# Recognizing a charged helical face of an Acb2/Tad1 protein

A surface that mixes acids, bases and nonpolar side chains poses a double problem: a binder must cover the nonpolar patches while leaving each nearby charge either a partner or access to water. The target here, a bacterial Acb2/Tad1 hairpin domain-containing protein, presents such a surface, largely on helices. The binder is a 119-residue nanobody.

Target sequence: MQVLVPGHRYVAHNFEDKNGHGQTIQFIHKEPKGNPTQLETVSDGTTNEELLSILIDRMAFLQNAFPCRENAIVITKLEESLMWLNKRTADRLKRNVEGKQIA

Starting nanobody: EVQLVESGGGLVQPGRSLTLSCAASGFTVRFFVIGWYRQAPGKQRELVAAIAHGEIIYADSVKGRFTISRDNAKNSIYLQMNSLRPEDTALYYCARVYISGDYPVITVWGQGTQVTVSS

This is the structural model for those sequences.
């Protein structure tokens, strides 16, 4: 892979034409606008959750066509990774609700 | 196409119940954090409930009265609203939640469904 913008934009090389254009992956890129709680979008893009869901779907397709233990384990580990991102999101939502004093 | 479509809103008397539904398409709800939000006239949009893997979150104002649930087979999220009060009158939205930095942000909103609680 090639890093175009650290943490935000990458190129995934093609499998056969490795000197070709590749597949550009842009992540959602936000930056503070003078205030740490006020973010502006620098570039729209995808998320870790979206890419993990793509890999899970692709691995499920491959596992259905060519079942093997290794593929089943990969799917489990990808699902576990996505579960941890969900937990992080839930913890941040819980913190936000508790701080807001909802009447 | 990523979509959330709310339904089940209506006019009800105080003390009655409603069930809201949120049908998702273009993504699998099981893998994401989905929340119900509401916006009363003249007020800001507020979180009502959210469902994630292994966790459910409620606003204090609805604890014990509202229940969020997920049906993975139907790719849908539900909000059971019991003991409804006039203060629950709002436009209710289903939303997919993402974290940007340390703060939750909404990446997908539904169109909303109106709930009106009045005599």
């Amino acid at each position: 892979m090639q890093v175009l913008v650290p943490g935000h934009r990458y190129v995934a090389h093609n499998f056969e034409d490795k000197n070709g254009h590749g597949q550009t992956i842009q992540f959602i890129h936000k930056e503070p606008k003078g205030n740490p709680t006020q973010l502006e979008t620098v570039s729209d893009g995808t998320t870790n959750e979206e890419l993990l869901s793509i890999l899970i779907d692709r691995m499920a397709f491959l596992q259905n066509a060519f079942p093997c233990r290794e593929n089943a384990i990969v799917i489990t580990k990808l699902e576990e990774s996505l579960m941890w991102l969900n937990k992080r999101t839930a913890d941040r939502l819980k913190r936000n609700v508790e701080g807001k004093q909802i009447a | 196409e990523v979509q959330l479509v709310e339904s089940g809103g209506g006019l009800v008397q105080p003390g009655r119940s409603l069930t809201l539904s949120c049908a998702a398409s273009g993504f699998t709800v099981r893998f994401f954090v989905i929340g119900w939000y509401r916006q009363a006239p003249g007020k800001q949009r507020e979180l009502v409930a959210a469902i994630a893997h292994g966790e459910i979150i409620y606003a204090d104002s609805v604890k014990g009265r509202f229940t969020i649930s997920r049906d993975n087979a139907k790719n849908s999220i539900y909000l059971q609203m019991n003991s409804l009060r006039p203060e629950d009158t709002a436009l209710y939205y289903c939303a997919r939640v993402y974290i940007s930095g340390d703060y939750p942000v909404i990446t997908v909103w539904g169109q909303g469904t109106q709930v009106t609680v009045s005599s």

All structures and binding outcomes here are predicted rather than measured. Residues are numbered sequentially along each chain, without an antibody numbering scheme.

At the start, the nanobody's CDR1 loop lies against target E49, S53, I56 and L82. CDR2 covers target M83, A90 and K94, while CDR3 reaches target T89, R92 and L93.

## CDR3 and the target's arginines

The bottom line on I99D+S100I+Y103E is that predicted binding is about the same. Binder D99 adds salt bridges to target R88 and R92, binder I100 meets target I28 and K30, and position 103 loses its packing against target T37. The new contacts bring no net gain, and the starting design stays.

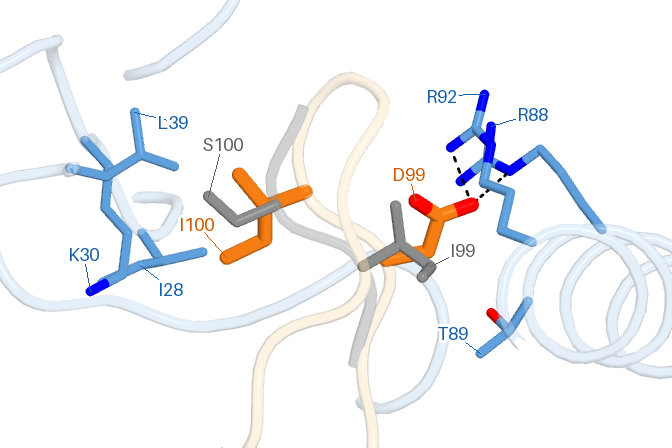
I99D and S100I near target I28, K30, R88 and R92, with old side chains gray, new ones orange and target residues blue. These views use one predicted model apiece and draw its polar contacts as dashes; the text goes by what most predictions agree on, which may be fewer bonds.

## The CDR1 and CDR2 surface

For F32R, the model expects binding to hold. The arginine trades packing against target S53 for a salt bridge with target E50, apparently an even exchange, and is not kept.

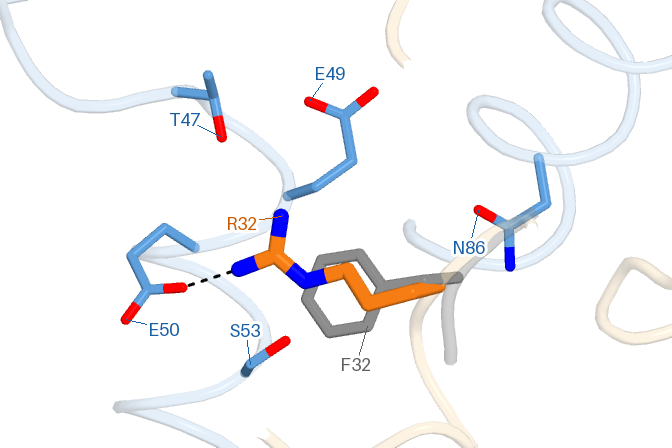
F32R beside target E49, E50 and S53.

The F32L+A50I+D102Q candidate shows reduced predicted binding. It removes the ring that rests on target E49 and S53 and the charge that pairs with target R92, and it enlarges a residue near target L93. No reliable complex emerges, so the new contacts are unknown.

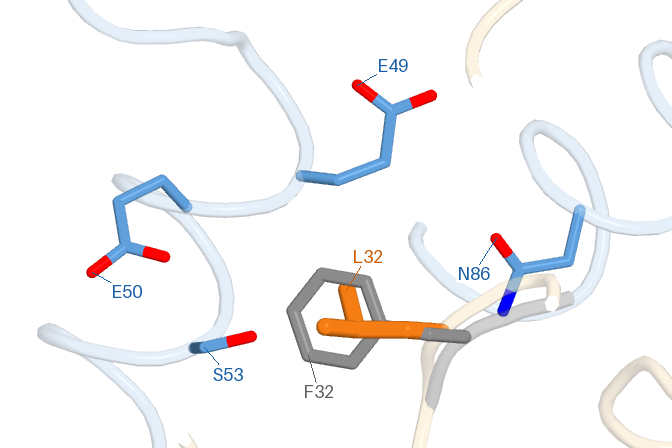
F32L near target E49, E50 and S53.

With F31Y+F32K, computed affinity declines from the best design so far. Binder F31 originally lies against target I56 and L82, where an added hydroxyl may be unwelcome. The nanobody cannot be placed with confidence, however, and either substitution could be responsible.

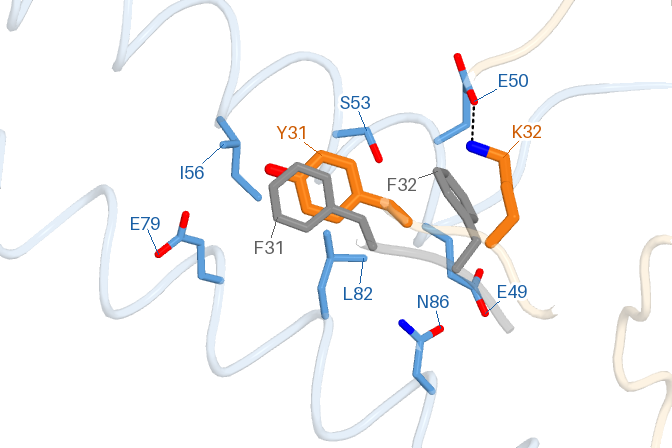
F31Y and F32K among target E49, S53, I56 and L82.

The verdict on F32S+E55T+I57A is poorer predicted binding. Smaller side chains replace the ring at 32, the acid paired with target K94, and the isoleucine covering target A90, L93 and K94. Lost contact is a plausible cause, though no dependable structure confirms it.

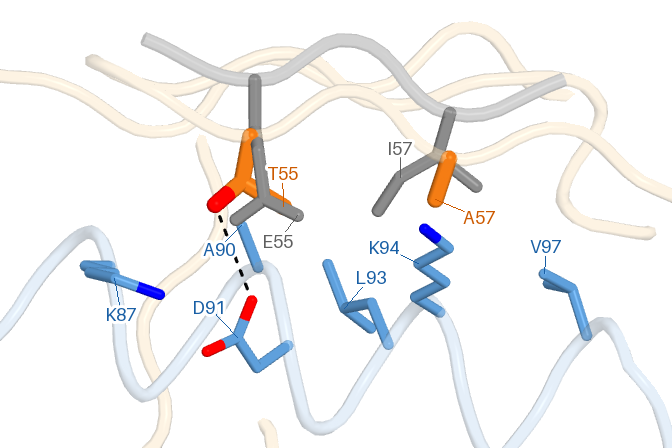
E55T and I57A facing target A90, L93 and K94.

For R30N+A52V+I57T, binding is expected to fall. Binder R30 had formed a salt bridge with target E79, which asparagine cannot do, and threonine offers less nonpolar surface than binder I57. The binding geometry is again uncertain, and the starting design remains in place.

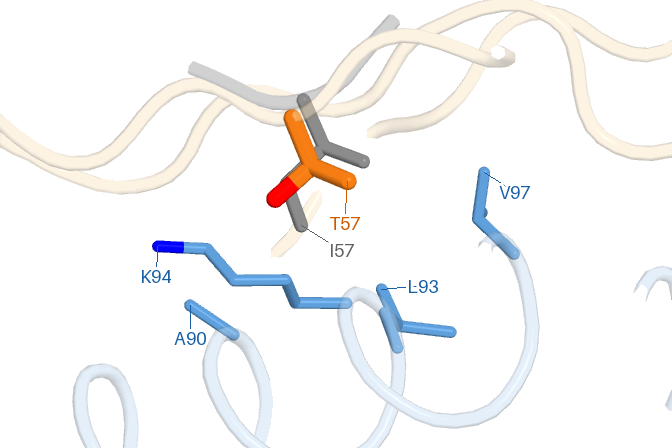
I57T near target A90, L93, K94 and V97.

The F31N+A52S+Y98R candidate shows essentially unchanged binding in the prediction. Binder R98 gains a salt bridge to target E49 but gives up target I28, while binder N31 keeps target L82 and loses I56. CDR2 also loses its salt bridge to target K94 and its packing against L93. Gains and losses may cancel, and nothing is carried forward.

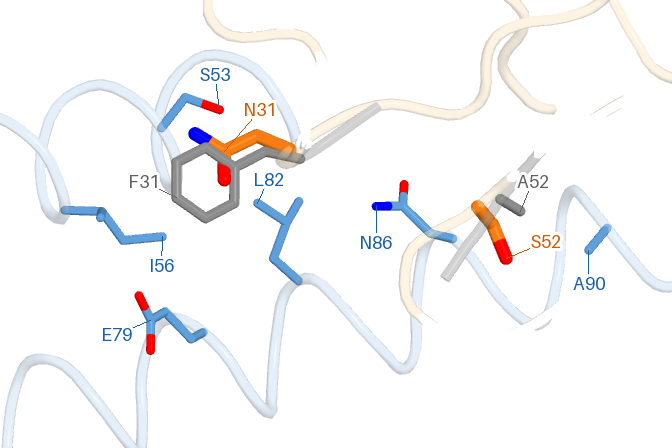
F31N and A52S near target I56, L82, N86 and A90.

## Tyrosines at the rim

With Y103E alone, computed affinity stays level with the best design so far. The tyrosine's contact with target T37 gives way to a glancing touch on target N96, suggesting that the ring contributes little here.

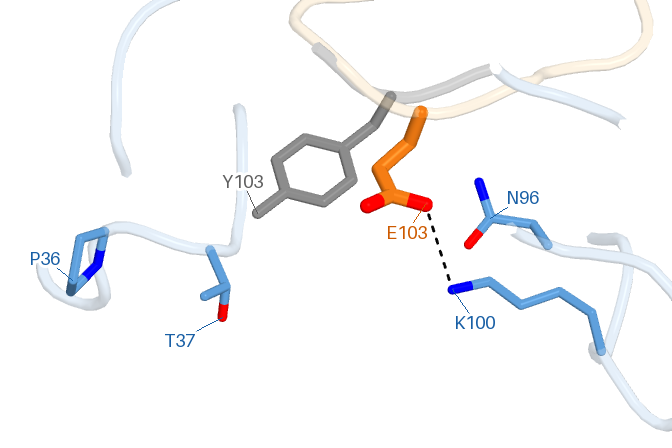
Y103E near target P36, T37 and N96.

The bottom line on Y58T is that predicted binding is unaffected. The tyrosine only grazes target V97 and the threonine makes no lasting contact, so little seems to be at stake. Neither rim substitution is adopted.

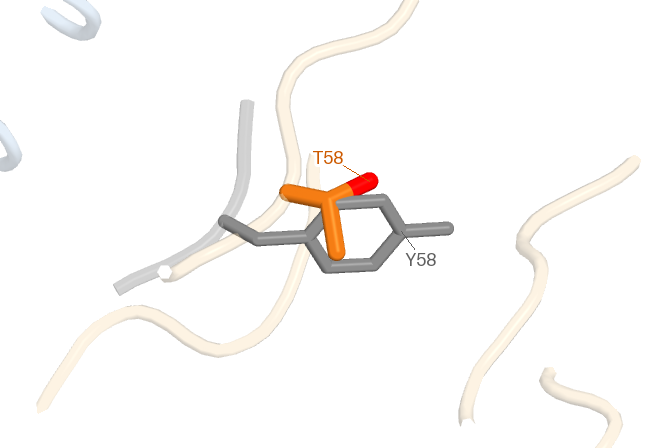
Y58T, with no target residue close enough to be drawn.

## CDR1 and CDR3 along the helices

For F31H+I99D, the model expects binding to rise. Binder H31 preserves the packing against target I56 and L82 and adds a hydrogen bond to target S53, as a flat ring with polar nitrogens can. Binder D99 pairs with target R88 and R92, while binder D102 loses its own bridge to R92 and binder I57 slips off target L93.

I99D has already appeared in a neutral combination, which makes H31 a tempting explanation, but neither substitution is tested alone. Both enter the best design so far.

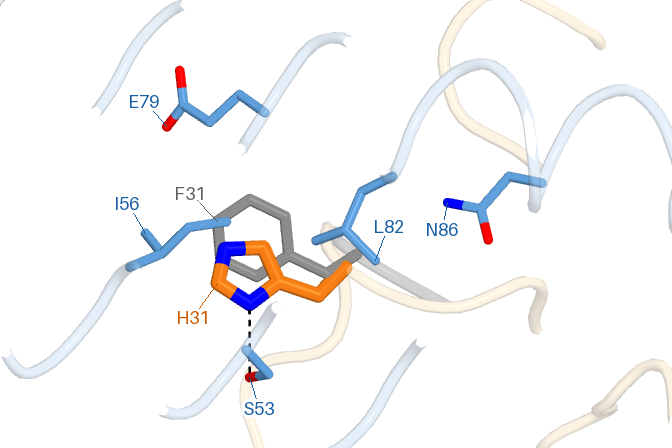
F31H beside target S53, I56 and L82.

The F32H+Y103E candidate shows weaker modelled binding. Position 32 no longer rests on target E49, and neighboring binder H31 loses its hydrogen bond and packing with target S53. Position 103 touches target L39 both before and after. Because Y103E was neutral earlier, the disturbance in CDR1 is the likelier cause.

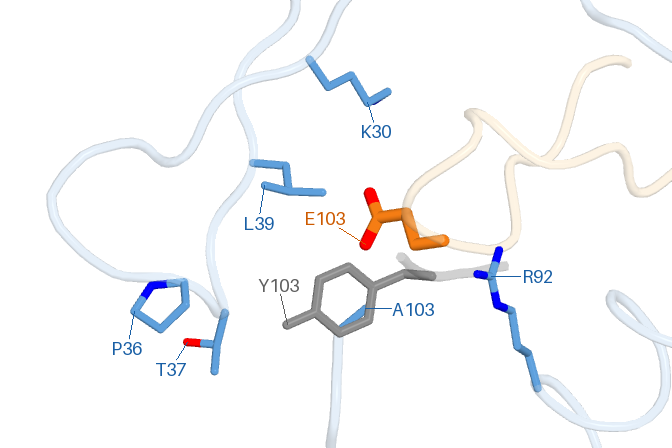
Y103E near target K30, T37 and L39.

## Backbone contacts in CDR3 and CDR2

With G101R, predicted affinity drops below that of the best design so far. The backbone hydrogen bond to target R92 survives, and binder H53 even gains contact with target N86. The arginine finds no partner of its own, but the contacts do not explain the decline.

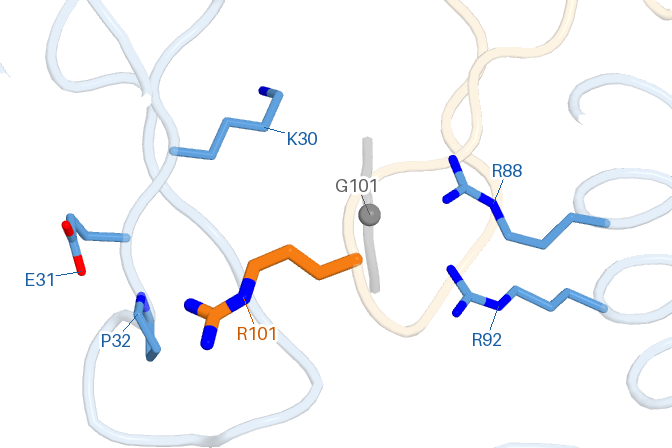
G101R near target E31, R88 and R92.

The verdict on H53M is little change in predicted binding. Methionine keeps the contact with target M83, extends to L82 and N86, and makes a backbone hydrogen bond to the latter. The wider footprint brings no evident benefit, so histidine stays.

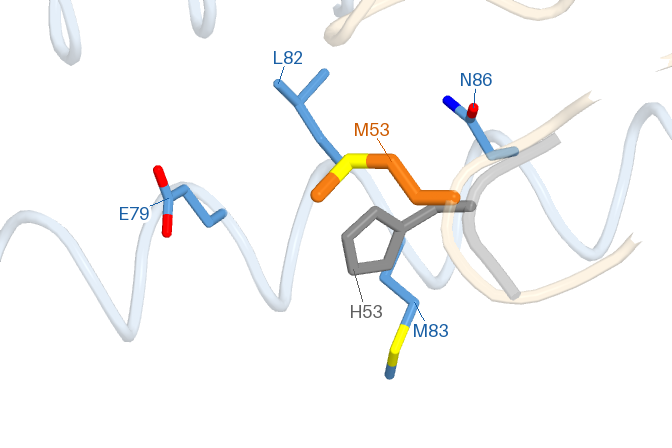
H53M beside target L82, M83 and N86.

For S100I+D102G+P104I, binding is expected to rise sharply. Binder I100 packs against target I28, where serine had no stable contact. Binder G102 makes a backbone hydrogen bond to target R92, which the aspartate had only brushed. Binder I104 covers target R92 and L93 as proline did, and binder I57 regains L93.

Adding a glycine and removing a proline may let the loop settle more comfortably, although the individual effects cannot be separated. All three substitutions are carried forward.

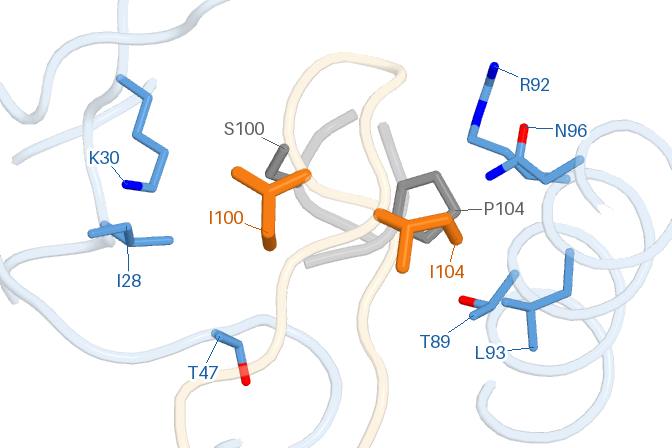
P104I and S100I near target I28, K30, R92 and L93.

## The helix around target R92 and L93

The F32Y+D99Q+I104L candidate shows reduced binding in the model. Binder Q99 still touches target R92 but lacks the aspartate's salt bridges and its backbone hydrogen bonds to target R88 and T89. Binder Y32 gains hydrogen bonds to target T47 and E50, binder L104 keeps the existing packing, and binder H31 loses target I56. Removing the charge beside the arginines is a plausible, unproven cause.

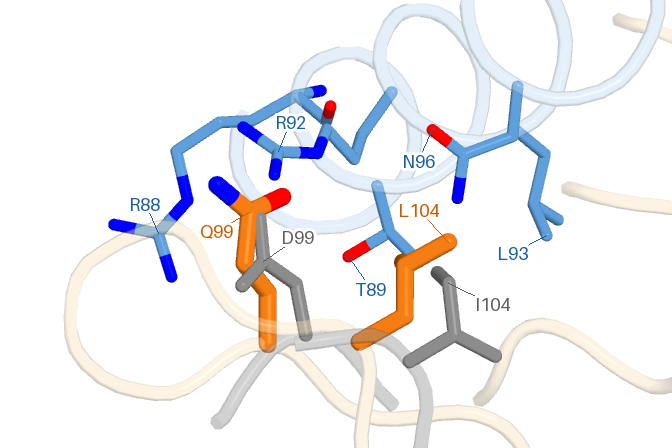
I104L and D99Q facing target R88, T89, R92 and L93.

With I57V, computed affinity scarcely departs from the best design so far. The shorter side chain keeps target A90 and K94 but no longer reaches L93, while binder E55 gains a possibly compensating salt bridge with target K87. Isoleucine is retained.

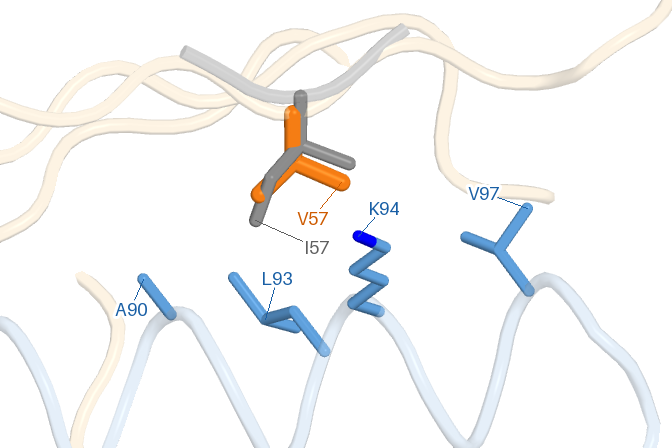
I57V beside target A90, L93 and K94.

The bottom line on I57R is poorer predicted binding. Arginine pairs with target D91 but sits near the like charge of target K87 and gives up L93. Binder D99 and G102 also lose backbone hydrogen bonds to target R88 and R92, respectively. Since valine loses L93 without penalty, charge or bulk is the more likely problem.

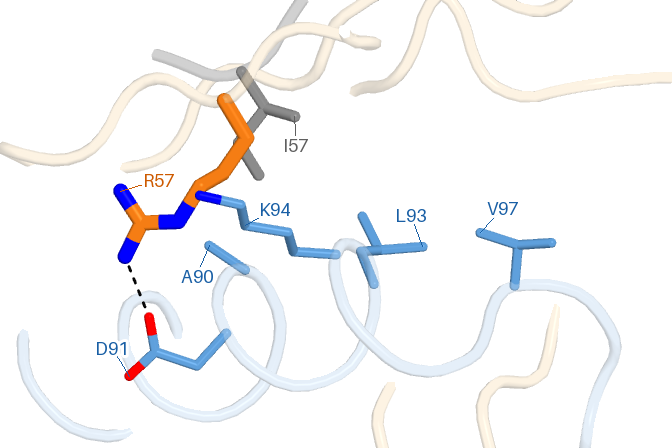
I57R near target A90, D91, L93 and K94.

## The tip of CDR3

For G101R, now made in the remodelled loop, the model expects binding to rise. Glycine has no persistent contact in this setting, whereas arginine forms a salt bridge with target E31, hydrogen-bonds to the backbone of target K30 and lies against target P32. Binder I100 shifts from target I28 to L39, and binder Y103 loses a hydrogen bond to the backbone of target P36.

The substitution is kept. Its opposite effect earlier suggests that the intervening CDR3 changes bring the arginine within reach of its partners.

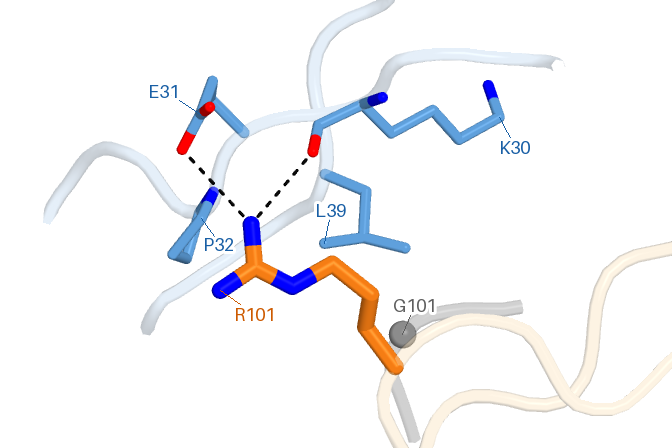
G101R beside target K30, E31, P32 and L39.

## The whole interface

The best design overall carries F31H+I99D+S100I+G101R+D102G+P104I. Its predicted binding is far better than that of the starting nanobody, and its interface is modelled with moderate confidence.

Final nanobody: EVQLVESGGGLVQPGRSLTLSCAASGFTVRHFVIGWYRQAPGKQRELVAAIAHGEIIYADSVKGRFTISRDNAKNSIYLQMNSLRPEDTALYYCARVYDIRGYIVITVWGQGTQVTVSS

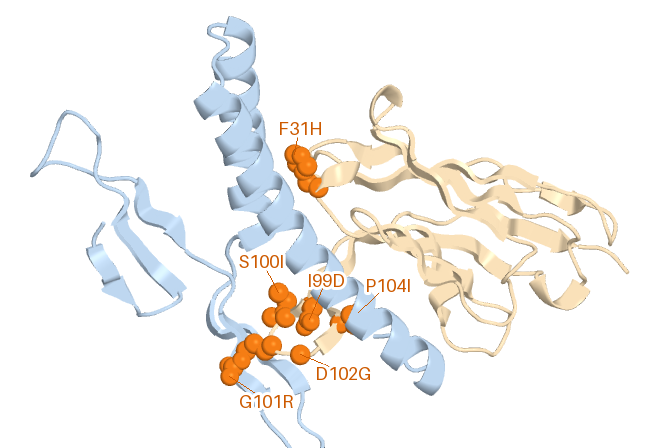
The final complex, with the target pale blue, the binder pale orange and side chains that differ from the start as orange spheres.

In CDR3, the predictions favor an acid at binder position 99 facing target R88 and R92, together with nonpolar side chains at 100 and 104 and glycine at 102. Arginine at 101, paired with target E31, is favored only once that loop is in place.

In CDR1, they favor a polar ring at 31 that can hydrogen-bond to target S53 while covering I56 and L82. Phenylalanine suits binder position 32, with arginine tolerated in the starting design. In CDR2, a branched nonpolar residue at 57 suits the patch around target A90 and K94. Binder R30 and E55 retain salt bridges to target E79 and K94, though neither is tested alone.

The predictions argue against arginine at 57, and against combinations that neutralize position 99 or trim several contacting side chains at once. An added salt bridge does not by itself improve predicted binding, and its value appears to depend on what the surrounding loops gain or lose with it.